The target is condensin complex subunit 1 from Thanatephorus cucumeris.

Target sequence, possibly a single domain: MKDEVIRINVYKVICAAVKHHDHAQSAQTLIMQSVQLHEHLSEPMAEVLSILGRDYDYPQLTEAIMRELGNKTFNAQDTKTPRSFSKFLLRLTTEVPRLILTQFPLIQNHIDSESYTMRMALVEIVGLLIKEVAEDELFEKEAKRKTS

Starting nanobody, numbered sequentially: QVQLQESGGGLVQAGGSLRLSCAASGRTFSIFVMGWFRKAPGKEREFVAAIRWSDDETYYADSVKGRFAFSRDNAKNTVYLQMNSLKPEDTAVYYCVAKVNRARPGLDEDDFDYWGQGTQVTVSS

Here is the predicted structure of the unmutated complex.
């Protein structure tokens, strides 16, 4: 019940950001704070953000979030925050892999993060992106074979 | 789950044109490929056209290439099949289809996860 109320408020803020450009920074702040403070919200926030990037053609919010995340520092002692952001990034990558592929340079520095969790998340993201490229190439081959 | 609704079918004279529409709803963010199949009386369902959701790359069966054009609107939840230079052989029920399963790369009937109800196109000679 509390989680559902939080999800509804996140959707309201995201909808406001799409309709009223003045709220884009508020949506960015809410998403980043929610993921940082509430691990159970990491995947729901990734899902909402993916809808905006794909279905509403609003990749600028995702770019702003990736830029902010790339500037974060995760010390080796903090296990909770890196775990939440790794779940967020991994889910976001599965939902909008093409967008993350183009924005990967913004977060790639976390390959060298002091946080083991963030380093492993980046490795897994690279694996997902390689899989995406392979699946697209295989589809294109099969589609060309069928249609030539 | 994805729902597909076709429209735009009808009766047209040979050489004429029709435009089919397909509106997608539900979990549209999961769509990998949208397409069209058709079923003529006494024939198996056959692939007509496909569009890859990520970059709008299009693919056509040889029988329709150059005559049919598959496109997507700016909202990206509706696709169109513009059918020009129609022949009696194009008479069929046309089905809008969606592929969400990226692990099945083909364009065969079994590779598409969601199917519309179909819309009848009849081309008279």
């Amino acid at each position: 019940m509390k989680d559902e109320v939080i999800r509804i408020n996140v959707y309201k803020v995201i909808c406001a950001a799409v309709k009223h450009h003045d709220h884009a920074q508020s949506a960015q702040t809410l998403i980043m704070q929610s993921v940082q403070l509430h691990e159970h919200l990491s995947e729901p926030m990734a899902e909402v953000l993916s809808i905006l990037g794909r279905d509403y053609d609003y990749p600028q919010l995702t770019e702003a979030i990736m830029r902010e995340l790339g500037n974060k520092t995760f010390n080796a002692q903090d296990t909770k925050t890196p775990r939440s952001f790794s779940k967020f990034l991994l889910r976001l990558t599965t939902e909008v892999p093409r967008l993350i592929l183009t924005q990967f340079p913004l977060i790639q520095n976390h390959i060298d993060s002091e946080s083991y969790t963030m380093r492993m998340a980046l490795v897994e993201i690279v694996g997902l992106l390689i899989k995406e490229v392979a699946e697209d190439e295989l589809f294109e081959k099969e589609a060309k074979r069928k249609t030539s | 789950q994805v729902q597909l609704q076709e429209s735009g079918g009808g009766l047209v004279q040979a050489g004429g044109s029709l435009r089919l529409s397909c509106a997608a709803s539900g979990r549209t963010f999961s769509i990998f490929v949208m397409g069209w199949f058709r079923k003529a009386p006494g024939k198996e369902r056959e692939f007509v056209a496909a569009i890859r959701w990520s970059d709008d790359e299009t693919y056509y069966a040889d029988s329709v290439k150059g005559r049919f054009a598959f496109s997507r609107d700016n909202a990206k939840n509706t696709v169109y099949l513009q059918m020009n230079s129609l022949k009696p052989e194009d008479t069929a029920v046309y089905y809008c289809v969606a592929k969400v399963n990226r692990a099945r790369p083909g364009l065969d009937e079994d590779d598409f996860d969601y199917w519309g109800q179909g819309t009848q196109v009849t081309v008279s000679s």

All structures and effects on binding described here come from computational prediction, not from measurement.

The first variant changes F to L at position 29 and F to A at 32, both in CDR1, and P to R at 105 in CDR3. It is computed to be strongly unfavorable. In the template, here the starting design, F29 rests against target R54 and E95, F32 against target F139, and P105 against target L138 and E142. The variant has no reliable pose, and the loss cannot be assigned to any one mutation.

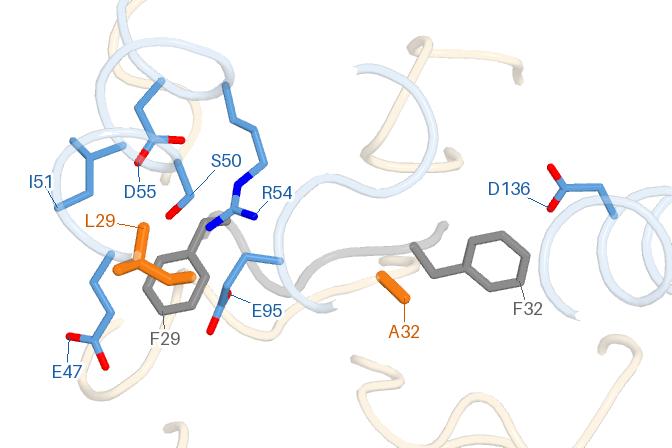
F to L at 29 and F to A at 32 near target R54, E95 and D136, with old side chains gray, new ones orange and target residues blue. In every panel, a dashed line is a polar contact in that particular model; the text goes by what most predictions agree on, which may be fewer bonds.

With S to D at position 54 in CDR2, plus K to G at 99 and P to V at 105 in CDR3, the modelled interface deteriorates sharply. Template S54 lies against target R98, while K99 only grazes target F139. An aspartate might pair with R98, but no dependable pose emerges to show this or to separate the mutations.

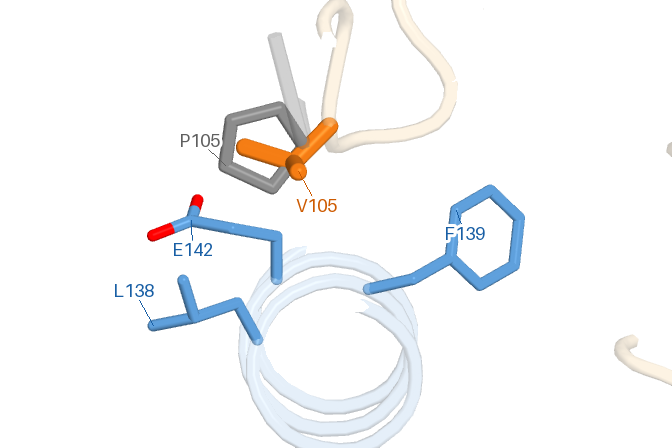
P to V at 105, with target L138, F139 and E142.

Y to K at position 59 in CDR2 is expected to hurt badly. The tyrosine covers target F139 and A143, a nonpolar patch on a helix. Lysine leaves the pose uncertain, plausibly because a flexible, charged chain replaces a flat ring poorly.

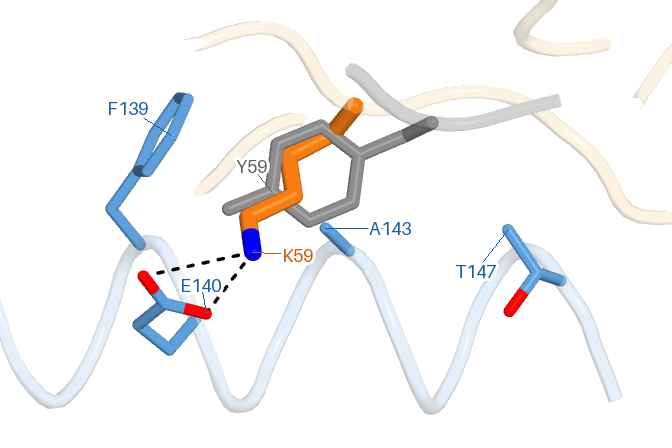
Y to K at 59, with target F139, E140 and A143.

F to G at position 32 is computed to be highly unfavorable. Glycine removes the ring that meets target F139 and makes the backbone more flexible. Either could explain why the complex is no longer clearly defined.

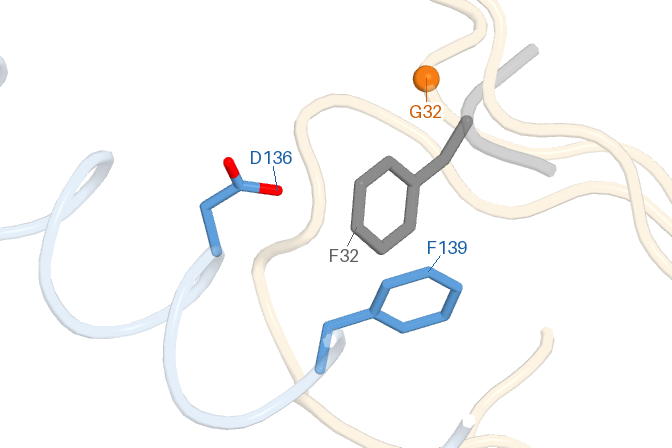
F to G at 32, with target D136 and F139.

After G to L at position 106 in CDR3, the modelled interface deteriorates severely. The glycine only brushes target E142, so lost contacts explain little. Leucine may be too bulky or may distort the loop, but there is no trustworthy pose to check.

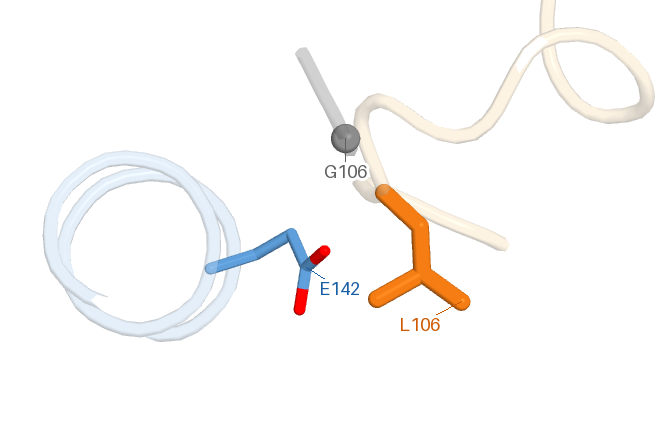
G to L at 106, with target E142.

Y to L at position 59 is also expected to hurt greatly. Leucine is hydrophobic, which should suit target F139 and A143, yet the binder finds no convincing placement. Nonpolar character alone appears insufficient.

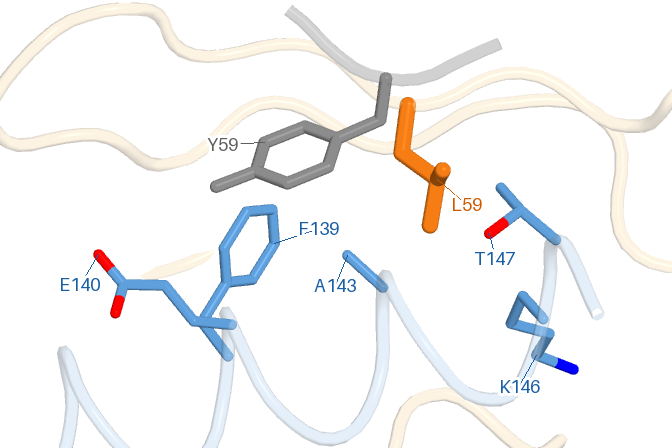
Y to L at 59, with target F139, E140 and A143.

F to I at position 29 leaves the modelled interface about as good as before, and the template is retained. Isoleucine keeps the backbone hydrogen bond and packing with target R54, losing only the contact with target E95. The ring therefore seems dispensable.

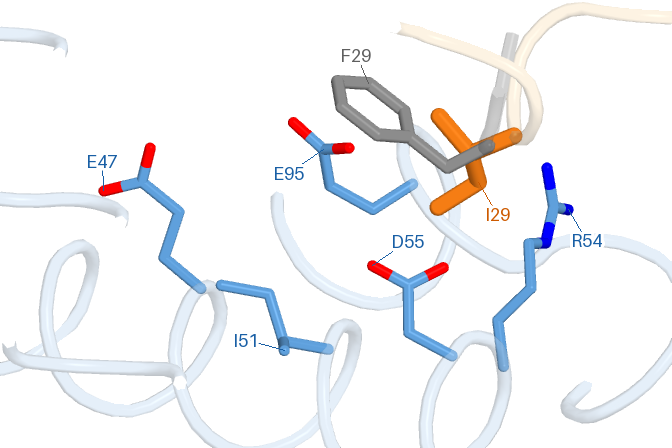
F to I at 29, with target I51, R54 and E95.

R to Y at position 102 in CDR3 is computed to be unfavorable. The arginine forms salt bridges with target E132 and D136 and lies along E135. Tyrosine has no positive charge to offer this acidic cluster, a likely reason the pose becomes doubtful.

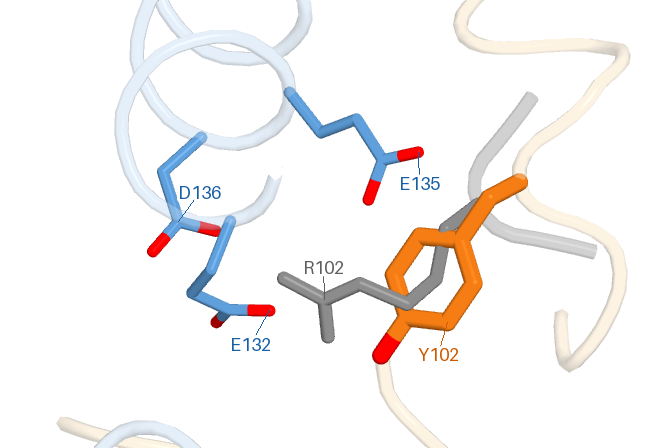
R to Y at 102, overlaid on the template's pose, with target E132, E135 and D136.

Changing Y to M at position 59 makes the modelled interface deteriorate markedly, again without a reliable pose. Lysine, leucine and methionine all fall short, suggesting that the surface around target F139 and A143 needs tyrosine's ring, its hydroxyl, or both.

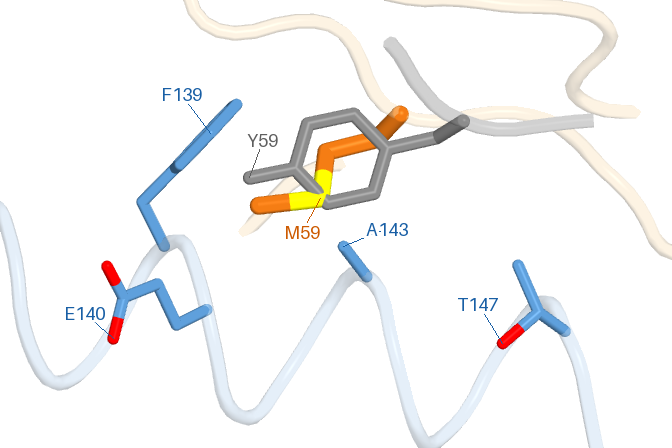
Y to M at 59, with target F139, E140 and A143.

Together, T to N at position 28 in CDR1, F to H at 29 and L to N at 107 in CDR3 are expected to hurt substantially. Template T28 just reaches target R54 and D55, F29 leans on R54, and L107 nestles against target F139, A143 and K146. A polar asparagine could suit that last, largely nonpolar site poorly, but an uncertain pose and simultaneous mutations leave the cause open.

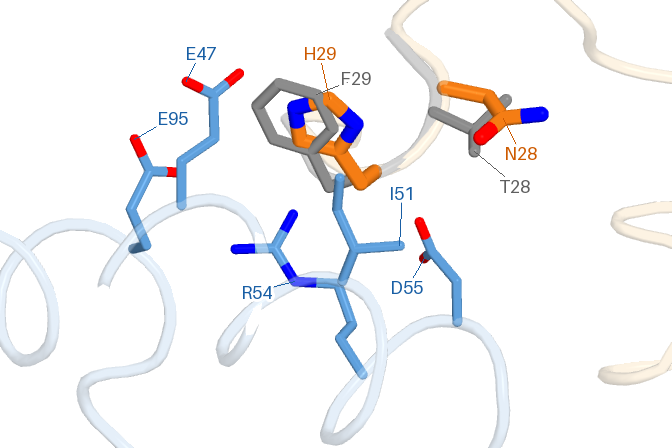
F to H at 29 and T to N at 28, overlaid on the template's pose, with target R54, D55 and E95.

A CDR1 variant with F to Y at position 29, S to H at 30 and V to P at 33 is computed to be unfavorable. In the template, F29 and, marginally, S30 touch target R54, while V33 meets target F139. Proline could reshape the backbone, though the poorly defined complex singles out no mutation.

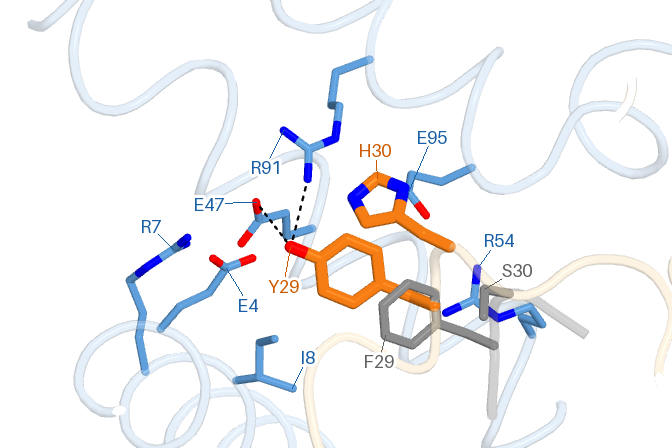
F to Y at 29 and S to H at 30, with target E47, R54 and E95.

The modelled interface deteriorates with S to E at position 54, K to A at 99 and P to V at 105. Again, an acid at 54 yields no dependable pose, despite the nearby target R98. This variant and its aspartate counterpart both also remove K99 and the P105 ring that meets target L138, so the acid need not be responsible.

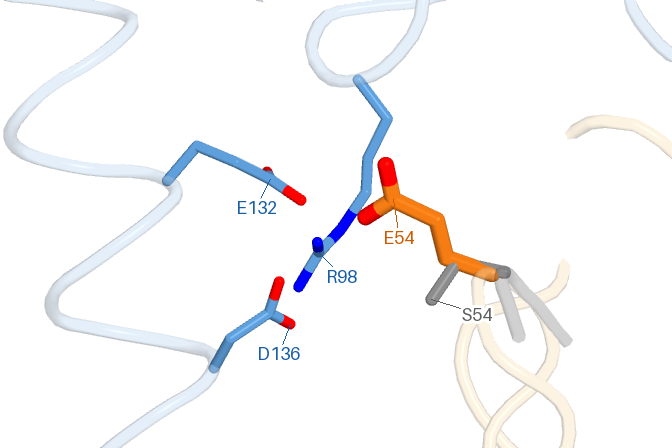
S to E at 54, overlaid on the template's pose, with target R98, E132 and D136.

L to I at position 107 is computed to be roughly neutral and is not adopted. Isoleucine touches the same target residues, F139, A143 and K146, although the binder's framework F47 loses contact with K146. Either branched hydrophobic side chain appears to fit.

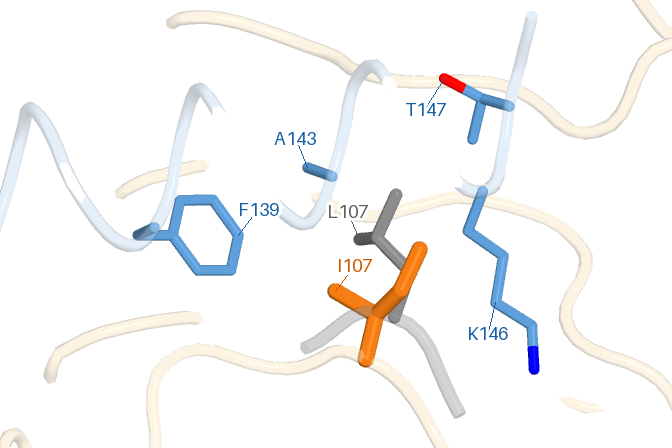
L to I at 107, with target F139, A143 and K146.

With F to Q at position 29, S to Y at 54 and D to N at 111 in CDR3, the modelled interface improves, and this variant becomes the template. Q29 keeps the backbone hydrogen bond to target R54 but now packs against target I51 instead of R54 and E95. Y54 retains the contact with target R98 and also reaches D136, packing against it and forming a hydrogen bond. Position 111 has no consistent target contact before or after.

Elsewhere, binder R52 trades a hydrogen bond to the D136 backbone for a salt bridge with that residue. Binder R27 gains a salt bridge with target E47, while approaching the like-charged target R91. These added polar contacts may explain the gain, but no mutation can be credited individually.

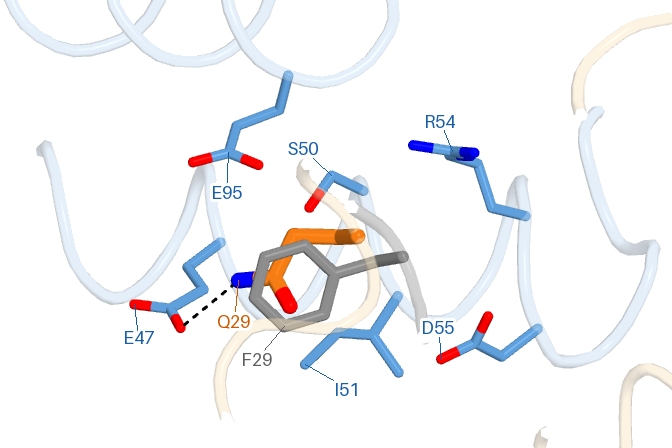
F to Q at 29, with target I51, R54 and E95.

R to K at position 102 is expected to help and is carried forward. In the current template, arginine forms a salt bridge with target E132 and rests against E132 and E135. Lysine keeps the bridge and the E135 contact. Unlike tyrosine, it preserves the positive charge, but the contacts do not explain its advantage over arginine.

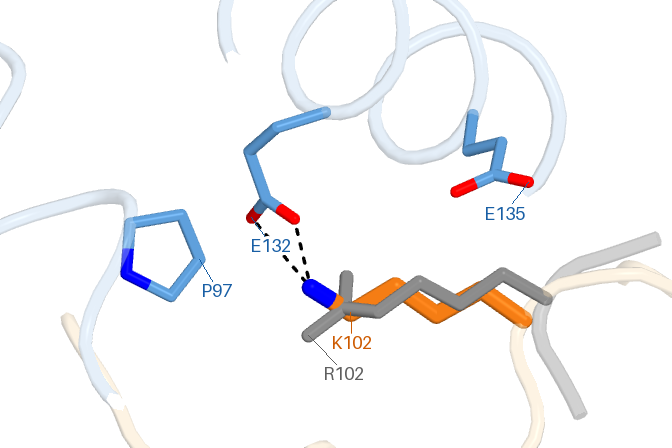
R to K at 102, with target E132 and E135.

F to Y at position 32 is computed to be favorable and joins the template. The ring still lies against target D136 and F139, and the added hydroxyl allows a hydrogen bond to D136. Binder Q29 also gains a backbone hydrogen bond to target D55, while P105 loses contact with target E142. Whereas glycine removed the packing surface, tyrosine keeps it and adds a polar partner, which probably accounts for the benefit.

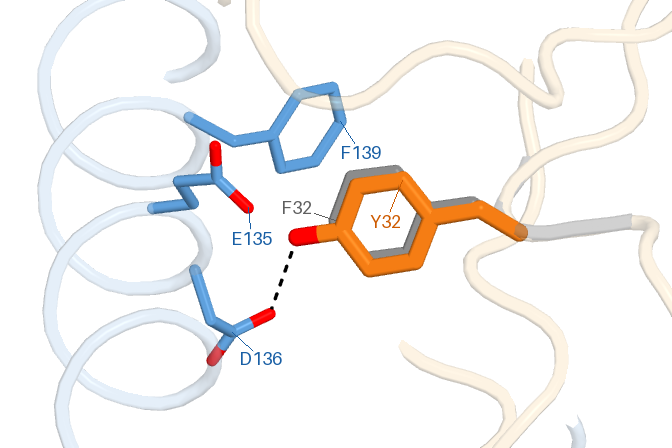
F to Y at 32, with target E135, D136 and F139.

The best design overall thus carries Q29, Y32, Y54, K102 and N111. Its modelled interface is confidently placed and greatly improved over the start.

Its sequence: QVQLQESGGGLVQAGGSLRLSCAASGRTQSIYVMGWFRKAPGKEREFVAAIRWYDDETYYADSVKGRFAFSRDNAKNTVYLQMNSLKPEDTAVYYCVAKVNKARPGLDEDNFDYWGQGTQVTVSS

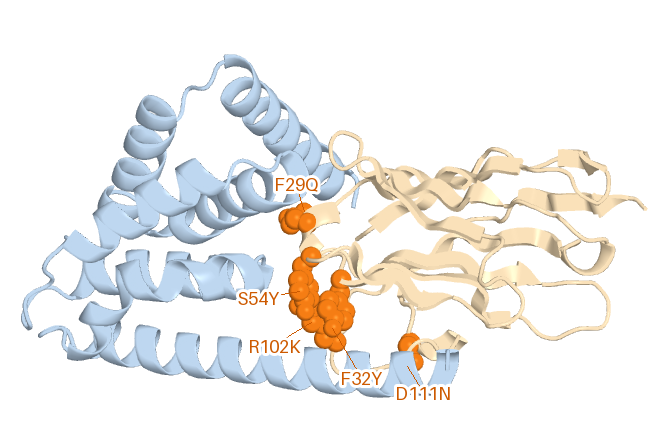
The whole final complex, with the target pale blue, the binder pale orange and side chains that differ from the start as orange spheres.

The predictions favor a binder that surrounds target F139 and neighboring A143 with aromatic and nonpolar side chains: tyrosine at 32 and 59, and leucine or isoleucine at 107, supported by the retained V33 and P105. The acids bordering this patch suit hydrogen-bonding and positive partners. Binder Y32 and Y54 bond to target D136, Y59 bonds to E140, R52 pairs with both acids, and position 102, preferably lysine, pairs with E132. CDR1 also holds target R54 and D55, partly through its backbone, and position 29 accepts isoleucine or, in combination, glutamine. The predictions argue against stripping the ring from 32, putting lysine, leucine or methionine at 59, exchanging the charge at 102 for tyrosine, or replacing G106 with a bulky leucine.